A binder must pay for the water it strips from a protein surface, covering nonpolar groups while finding partners for charged and polar ones. The site considered here, on a TerB family tellurite resistance protein from Gammaproteobacteria, posed both problems on one largely helical surface. All structures and binding outcomes below were computed, and none was measured experimentally.

Target sequence: MLDRLKSLFASANSESKASAHDLELAAAALLVEVGHADHDSDPREAAAMIAIACKTLQLDKSEAQQLLQDAKHTQSSATSLYEFTELLNRHFSKAQKVELIEDCWRVAFADGDIDRYEDHMIRKIAELLYVSHADFIRAKLKIADTAKNNKR

Starting minibinder, 68 residues: SDERREAAYETAAADYVDAIEHYRRGTPESKAEARRYNDEIQRLLRANGMERPARSFDRAFRDFVRAQ

Computed backbone of the complex, before any changes:
């Protein structure tokens, strides 16, 4: 988990106008959308987003908190969703996009159950990132198996 | 304001991460520290009029403790 998100942001230093922070913010905004930020997310989903930012982006707690607050203020419309996925499409590899989809599932599975909104939103994000249906399903099953094992 | 409540919620989420990390360390001292984090979450959220979120965080912490 940690190595995959670190790889995502490390490779974003290629020749581009987007900074590493812009890519972090775009990825965080997608996680916030999955976590129902506009509807007061479950504490366990909110904690999962903090944990992902801390461990994968190597941010301290206050930096992760600030990134997620900034992400909530930048994601406000369908136009923002397309802008974030377009930015990631220009700079992320296929592997990085799949890892992001896995992280979306980690947020969704944080409370143990996935509702229809979360499933729909992750599917929409995967389509906009051009993640294949096979990779989308594999990511879902991988994280579902991890969540099942952690309950025990 | 909505911005103040948002900031309080994010602070609560960050403190919750610390609470469960402390509890996982397993010593009586670490478990007591985890409970102090949960108490602070409760005080923070209620001070901002966020009674339902306060109950949700307390429930999440109690469920985590029970599962350990």
């Amino acid at each position: 988990m940690l190595d995959r998100l670190k790889s995502l942001f490390a490779s974003a230093n290629s020749e581009s106008k987007a900074s590493a922070h812009d890519l972090e913010l775009a990825a965080a905004a997608l996680l916030v959308e999955v976590g129902h930020a506009d509807h007061d997310s479950d504490p366990r989903e909110a904690a999962a987003m903090i944990a992902i930012a801390c461990k994968t982006l190597q941010l301290d707690k206050s930096e992760a908190q600030q990134l997620l607050q900034d992400a909530k203020h930048t994601q406000s419309s369908a136009t923002s969703l397309y802008e974030f996925t377009e930015l990631l499409n220009r700079h992320f590899s296929k592997a990085q996009k799949v890892e992001l989809i896995e992280d979306c599932w980690r947020v969704a599975f944080a409370d143990g159950d996935i509702d229809r909104y979360e499933d729909h939103m992750i599917r929409k994000i995967a389509e906009l990132l051009y993640v294949s249906h096979a990779d989308f399903i594999r990511a879902k099953l991988k994280i579902a198996d991890t969540a099942k094992n952690n309950k025990r | 304001s909505d911005e103040r409540r948002e900031a309080a919620y994010e602070t609560a989420a960050a403190d919750y991460v610390d609470a469960i990390e402390h509890y996982r360390r397993g010593t009586p001292e670490s478990k007591a520290e985890a409970r102090r984090y949960n108490d602070e979450i409760q005080r923070l959220l209620r001070a901002n009029g966020m009674e339902r979120p306060a109950r949700s965080f307390d429930r999440a912490f109690r469920d985590f403790v029970r599962a350990q």

The binder met the target mainly through helix 1, while helix 3 rested against target Pro43 and Arg44. Each mutant was made from the baseline, the best design up to that point, and compared with it. Mutations were carried forward only when the mutant became the baseline.

## Mutant 1: F57Y

F57Y added a hydroxyl to binder Phe57, which lay against target Pro43 from helix 3. The mutant was expected to be a weaker binder. It could not be placed reliably on the target, so a penalty for burying the hydroxyl was only a possible explanation.

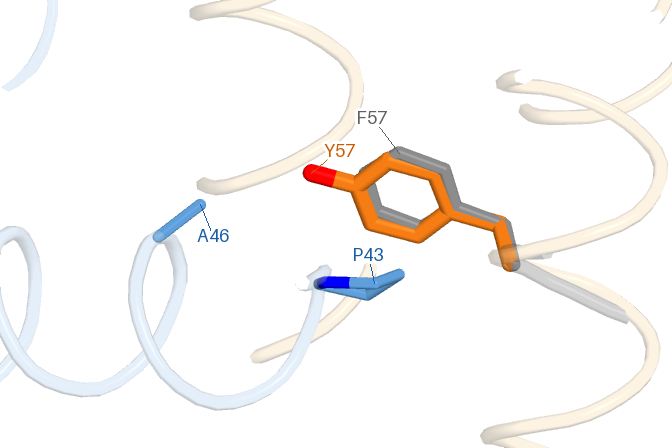
F57Y is shown near target Pro43 and Ala46, with the old side chain gray, the new one orange and target residues blue. Each close-up shows one of several predicted models, with close polar atoms joined by dashes; the discussion ignores those that don't recur across predictions.

## Mutant 2: A7T/Y16I/A60Y

Binder Ala7 grazed target Gln69, Tyr16 covered target Ala47, and Ala60 met target Arg44. With A7T/Y16I/A60Y, a weaker binder was expected. The new contacts were uncertain, and no single mutation could be blamed.

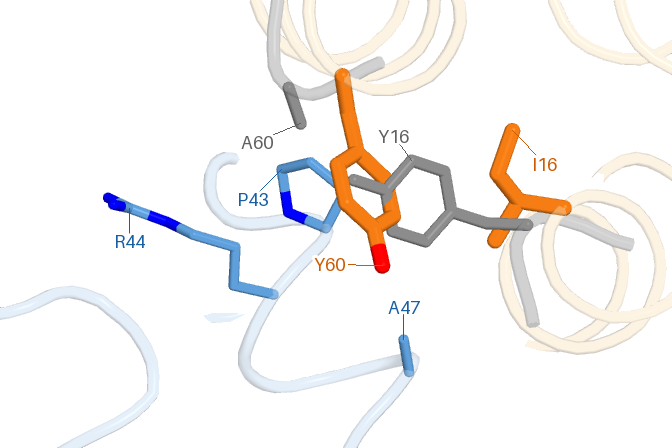
A60Y and Y16I are shown beside target Pro43, Arg44 and Ala47.

## Mutant 3: E3Y/F57L

E3Y/F57L replaced a glutamate that skimmed target His73 and the ring resting on target Pro43. The prediction was for weaker binding, without a dependable pose. Leucine may have covered the proline less well, although its effect was not isolated.

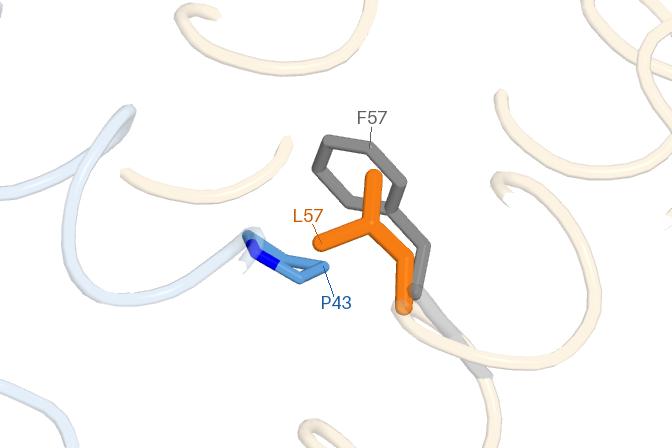
F57L is overlaid on the baseline pose beside target Pro43.

## Mutant 4: E6N/Y9R/T11W

E6N/Y9R/T11W altered helix 1 residues that hydrogen-bonded to target His73, the Ser41 backbone and Gln65, respectively. This combination was expected to bind more weakly. Its placement was unresolved, though disruption of those bonds was a plausible cause.

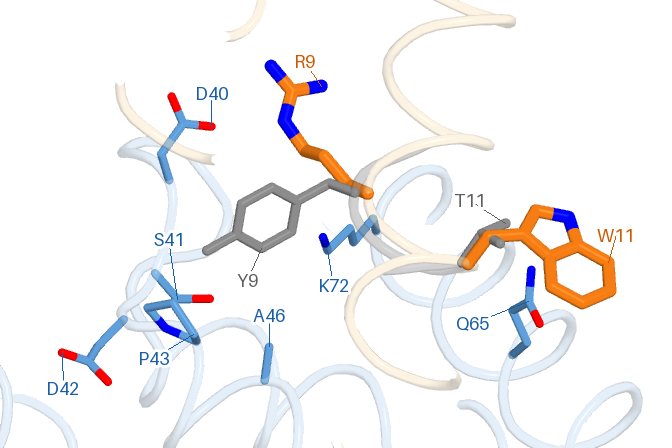
T11W and Y9R are overlaid on the baseline pose near target Ser41, Gln65 and Lys72.

## Mutant 5: Y9F

Binder Tyr9 hydrogen-bonded to the backbone of target Ser41, and Y9F removed its hydroxyl. The result was expected to be a weaker binder. No trustworthy pose emerged, but because the ring remained, the hydroxyl probably mattered in this baseline.

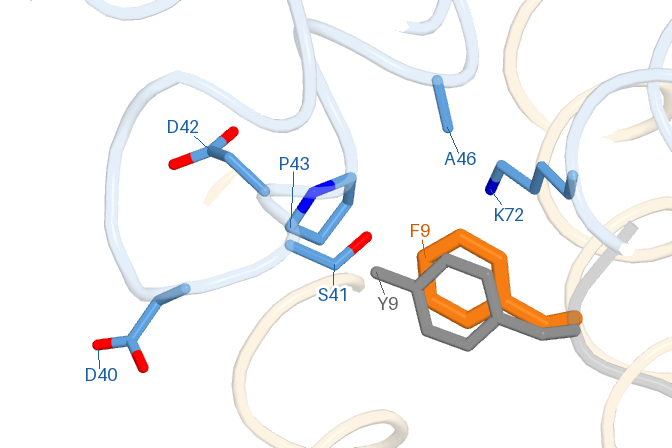
Y9F is shown near target Ser41, Pro43 and Ala46.

## Mutant 6: A14Y/D15T

A14Y/D15T enlarged an alanine tucked against target Lys61 and Gln65 and removed an aspartate that formed a salt bridge with that lysine. Predicted binding weakened. Crowding or the lost charge could have been responsible, but the geometry was too uncertain to tell.

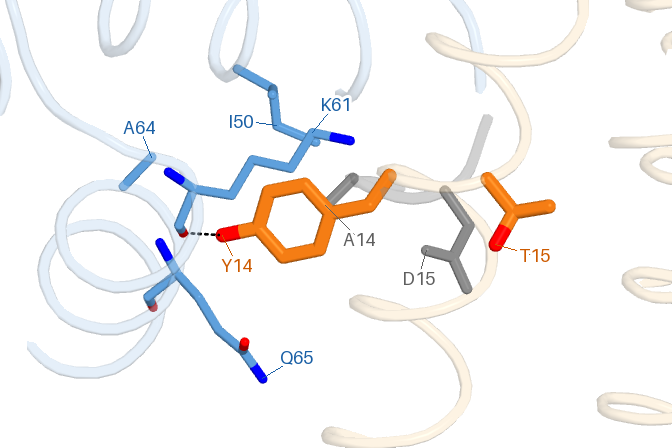
A14Y and D15T are shown near target Ile50, Lys61 and Gln65.

## Mutant 7: V17Y/S56W

V17Y/S56W put large aromatic groups where valine touched target Ala47 and Ile50 and serine touched target Pro43. The mutant was expected to be a weaker binder and had no well-defined placement. Either ring may have needed more room than was available.

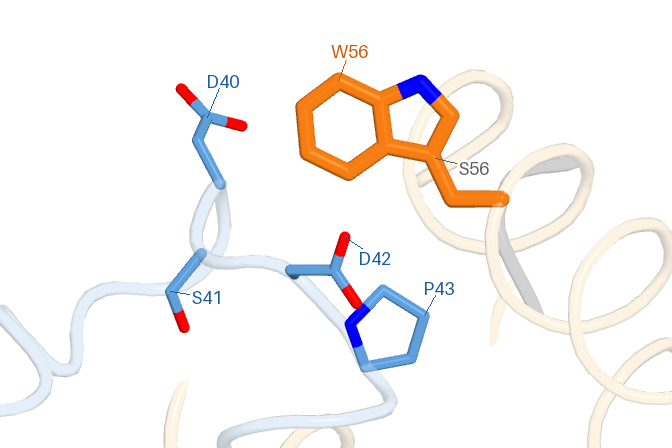
S56W is shown beside target Asp40 through Pro43.

## Mutant 8: Y9R

Y9R, now on its own, replaced the tyrosine bonded to the backbone of target Ser41. Weaker binding was expected, and the contacts were unresolved. Arginine can donate hydrogen bonds, but its flexible, charged side chain apparently made a poor substitute.

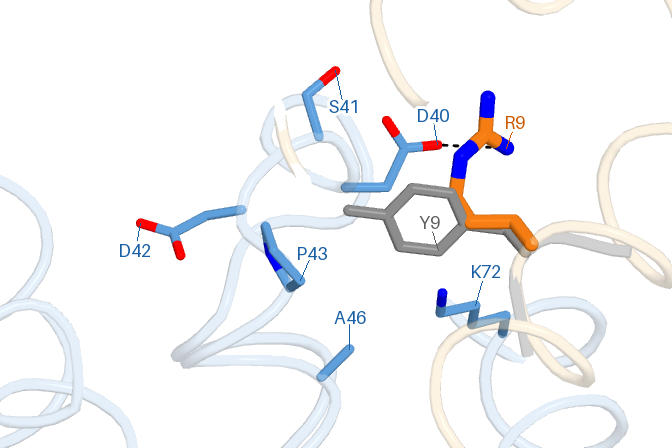
Y9R is shown near target Asp40, Ser41, Asp42 and Lys72.

## Mutant 9: Y9T/E10Q/A14I

Y9T/E10Q/A14I changed the tyrosine at target Ser41, a glutamate touching target Gln69 and paired with target Lys72, and the alanine against target Lys61 and Gln65. Together they were expected to give a weaker binder. Without a reliable pose, the loss had no clear structural explanation.

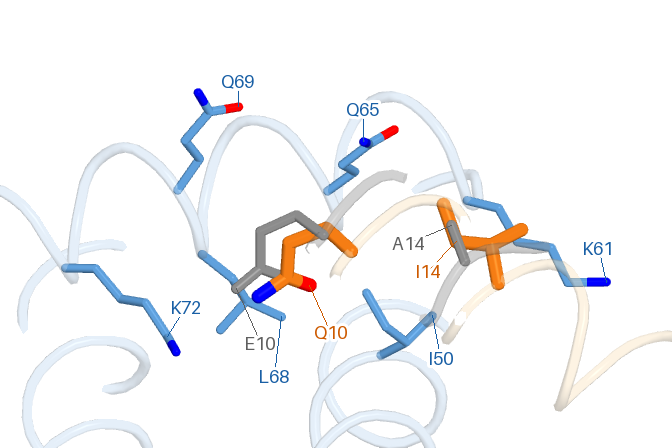
E10Q and A14I are shown near target Lys61, Gln65, Gln69 and Lys72.

## Mutant 10: Y9A/D18N

Y9A/D18N truncated the tyrosine bonded to target Ser41 and neutralized an aspartate paired with target Lys61. Binding was predicted to weaken. The complex was poorly defined, but losing either polar interaction could have contributed.

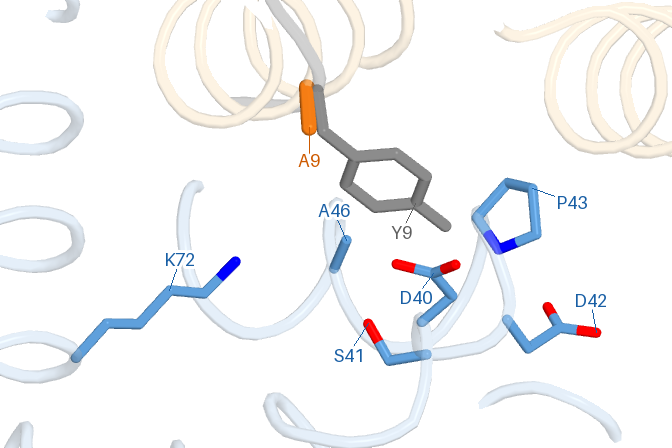
Y9A is overlaid on the baseline pose near target Ser41 and Ala46.

## Mutant 11: S56Y/A60L

On helix 3, binder Ser56 and Ala60 contacted target Pro43 and Arg44, respectively, and S56Y/A60L enlarged both. A weaker binder was expected. The extra bulk may have held the helix away, though no firm pose supported this.

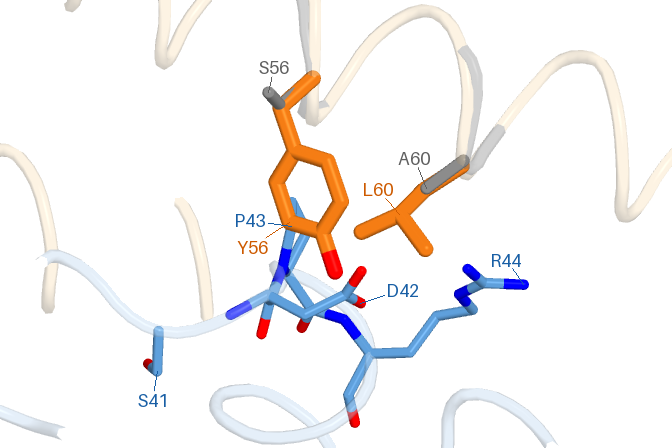
S56Y and A60L are overlaid on the baseline pose near target Pro43 and Arg44.

## Mutant 12: V17T

V17T exchanged a methyl for a hydroxyl in the valine facing target Ala47 and Ile50. This mutant was expected to bind more weakly, and its contacts were uncertain. Since the side chains are similar in shape, reduced nonpolar contact was a likely cause.

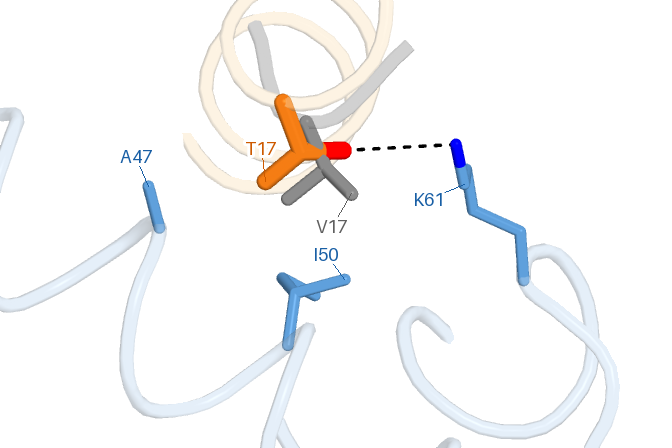
V17T is shown beside target Ala47, Ile50 and Lys61.

## Mutant 13: S56P/A60I

S56P/A60I replaced the small helix 3 residues against target Pro43 and Arg44. The expectation was a weaker binder, with no dependable placement. Proline interrupts helical hydrogen bonding and isoleucine favors helices less than alanine, so helix 3 may have been disturbed.

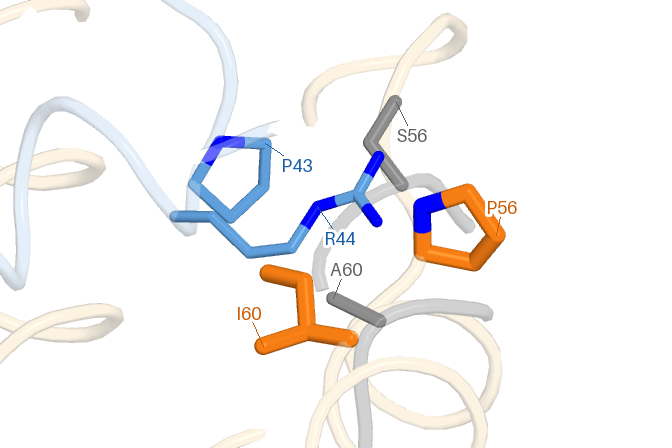
S56P and A60I are overlaid on the baseline pose beside target Pro43 and Arg44.

## Mutant 14: E10W

E10W replaced the helix 1 glutamate that touched target Gln69 and formed a salt bridge with target Lys72. The mutant was expected to be a far stronger binder and became the baseline.

Binder Trp10 nestled among target Ala37, Ala46, Met49, Ile50, Gln65, Leu68 and Gln69. Binder Tyr9 lost its bond to target Ser41 and settled against target Asp38 and Ala46. Burying the broad indole ring in this largely nonpolar patch probably outweighed the salt bridge, since surface charges are already well stabilized by water.

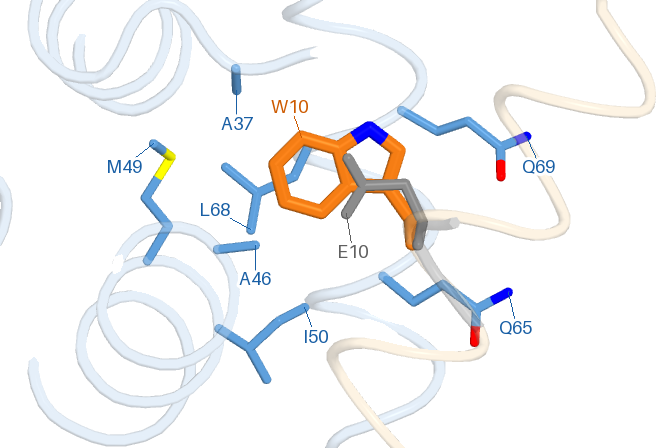
E10W is shown among target Ala37, Ala46, Met49, Ile50, Gln65, Leu68 and Gln69.

## Mutant 15: Y16F/F57D

Y16F/F57D removed the hydroxyl from the tyrosine over target Ala47 and substituted a carboxylate for the ring on target Pro43. A much weaker binder was expected, and it could not be positioned reliably. Placing charge against proline seemed the likelier cause, but neither mutation was tested alone.

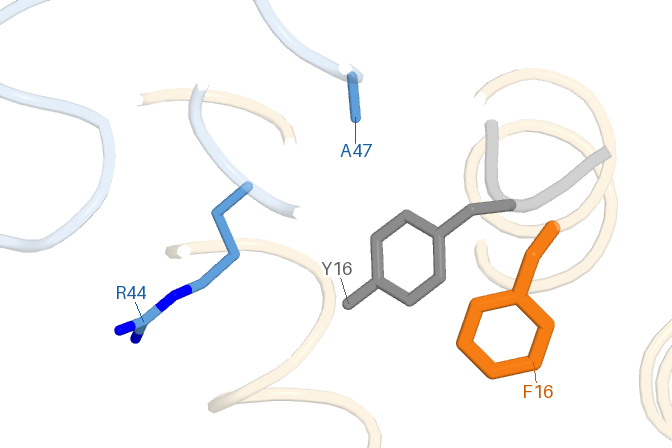
Y16F is overlaid on the baseline pose beside target Arg44 and Ala47.

## Mutant 16: V17D

V17D introduced a charge where valine now touched target Ala47, Ile50 and Lys61. The mutant was expected to be a weaker binder. Binder Asp17 formed a salt bridge with target Lys61, but binder Glu21 lost its own. Nonpolar packing had apparently been spent merely to change the lysine's partner.

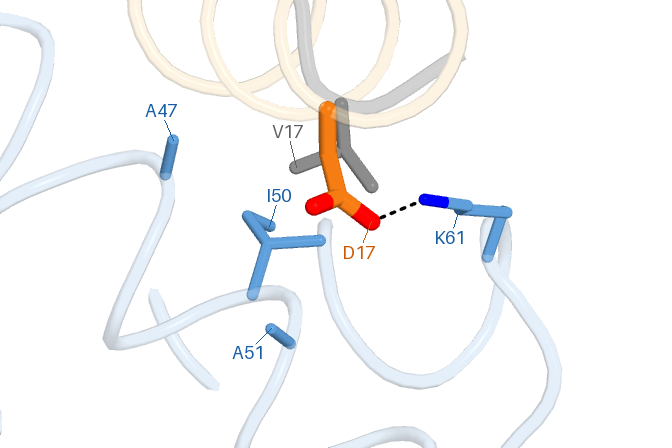
V17D is shown near target Ala47, Ile50, Ala51 and Lys61.

## Mutant 17: Y9M/I20M

Binder Tyr9 now hydrogen-bonded to the backbone of target Asp38 and contacted target Asp38, His39 and Ala46, whereas binder Ile20 had no persistent target contact. Y9M/I20M was expected to give a stronger binder, and both mutations entered the baseline.

Binder Met9 only brushed target Ser41 and Ala46, and binder Met20 just reached target Ala47. These sparse contacts did not explain the gain.

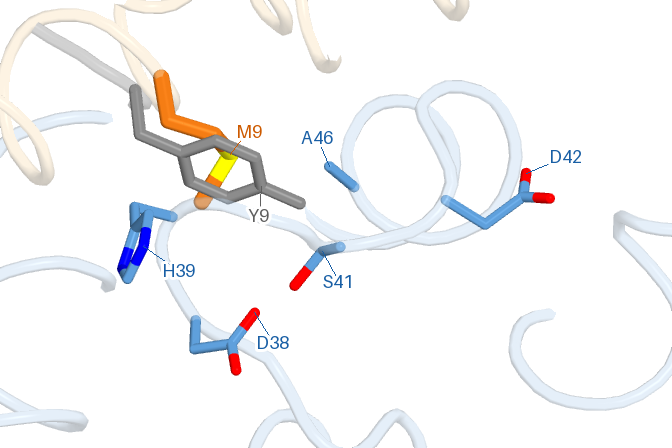
Y9M is shown near target Asp38, His39, Ser41 and Ala46.

## Mutant 18: W10L/A14I/A67N

W10L/A14I/A67N changed the tryptophan among target Ala46, Met49, Ile50, Leu68 and Gln69, the alanine on target Ile50 and Gln65, and a helix 3 alanine with no lasting target contact. Predicted binding was far weaker.

Binder Leu10 touched target Gln65, Leu68 and Gln69 but missed Ala46, Met49 and Ile50. Binder Ile14 added contact with target Lys61, and binder Asn67 stayed uninvolved. Uncovering the nonpolar patch was a plausible cause, although the other mutations could have contributed.

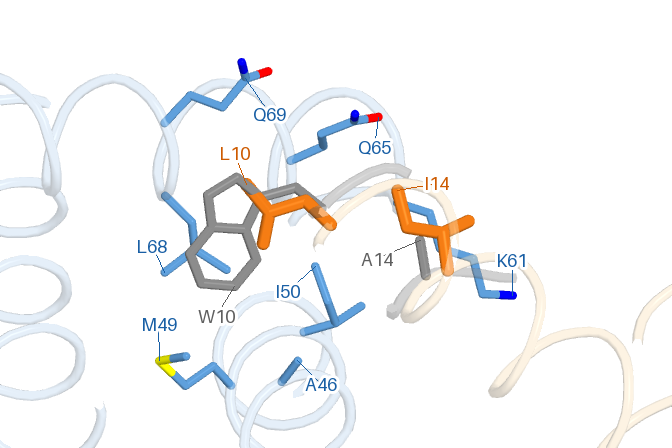
W10L and A14I are shown near target Ala46, Met49, Ile50, Gln65 and Leu68.

## Mutant 19: A7M/Y16L/V17D

A7M/Y16L/V17D replaced the alanine grazing target Gln69, the tyrosine on target Ala47, and the valine against target Ala47, Ile50 and Lys61. This mutant was expected to be a stronger binder and became the baseline.

Binder Met7 lay along target Gln65, Gln66 and Gln69, with a backbone hydrogen bond to Gln69. Binder Leu16 spanned target Pro43, Arg44 and Ala47. Binder Asp17 again displaced binder Glu21 from target Lys61, but now also touched target Ala47 and Ala51. Binder Trp10 and Ala60 gained contact with target Gln65 and Arg44, respectively. Because V17D alone had been unfavorable, its companions or the methionines added since may have offset its cost or helped it fit.

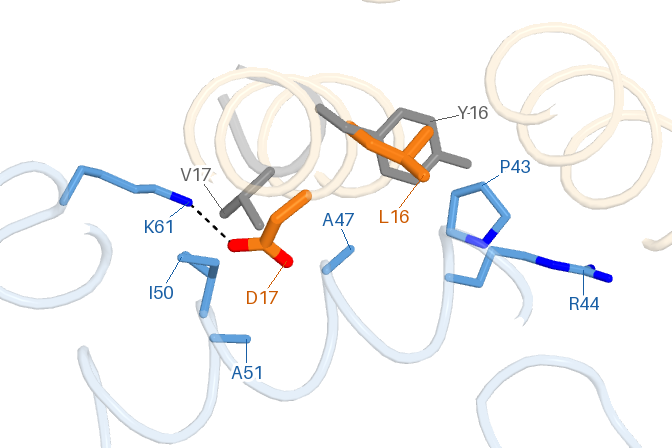
V17D and Y16L are shown near target Pro43, Arg44, Ala47, Ala51 and Lys61.

## The resulting design

Mutant 19 was the best design overall, carrying A7M/Y9M/E10W/Y16L/V17D/I20M. It had a confidently predicted interface and was expected to be a far stronger binder than the starting design.

Final sequence: SDERREMAMWTAAADLDDAMEHYRRGTPESKAEARRYNDEIQRLLRANGMERPARSFDRAFRDFVRAQ

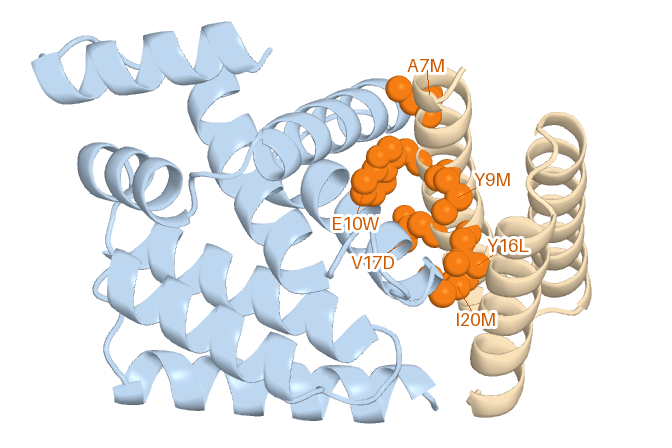
The final complex is shown with the target pale blue, the binder pale orange and the mutated side chains as orange spheres.

Above all, the predictions favored tryptophan at binder position 10, covering target Ala46, Met49, Ile50 and Leu68. Around it, the best design kept small alanines at 13 and 14, hydrogen-bonding residues at 6 and 11 for target His73 and Gln65, and acidic side chains facing target Lys61. Methionine at 7, leucine at 16 and aspartate at 17 were favored as a group. Binder Phe57 and Ala60 supplied nonpolar cover for target Pro43 and Arg44.

The predictions disfavored replacing binder Phe57, making position 17 polar on its own, and enlarging positions 14, 56 or 60, although most of these changes were seen only in combinations. Binder Tyr9 appeared replaceable only once Trp10 was present, so a residue's value was best judged alongside its neighbors.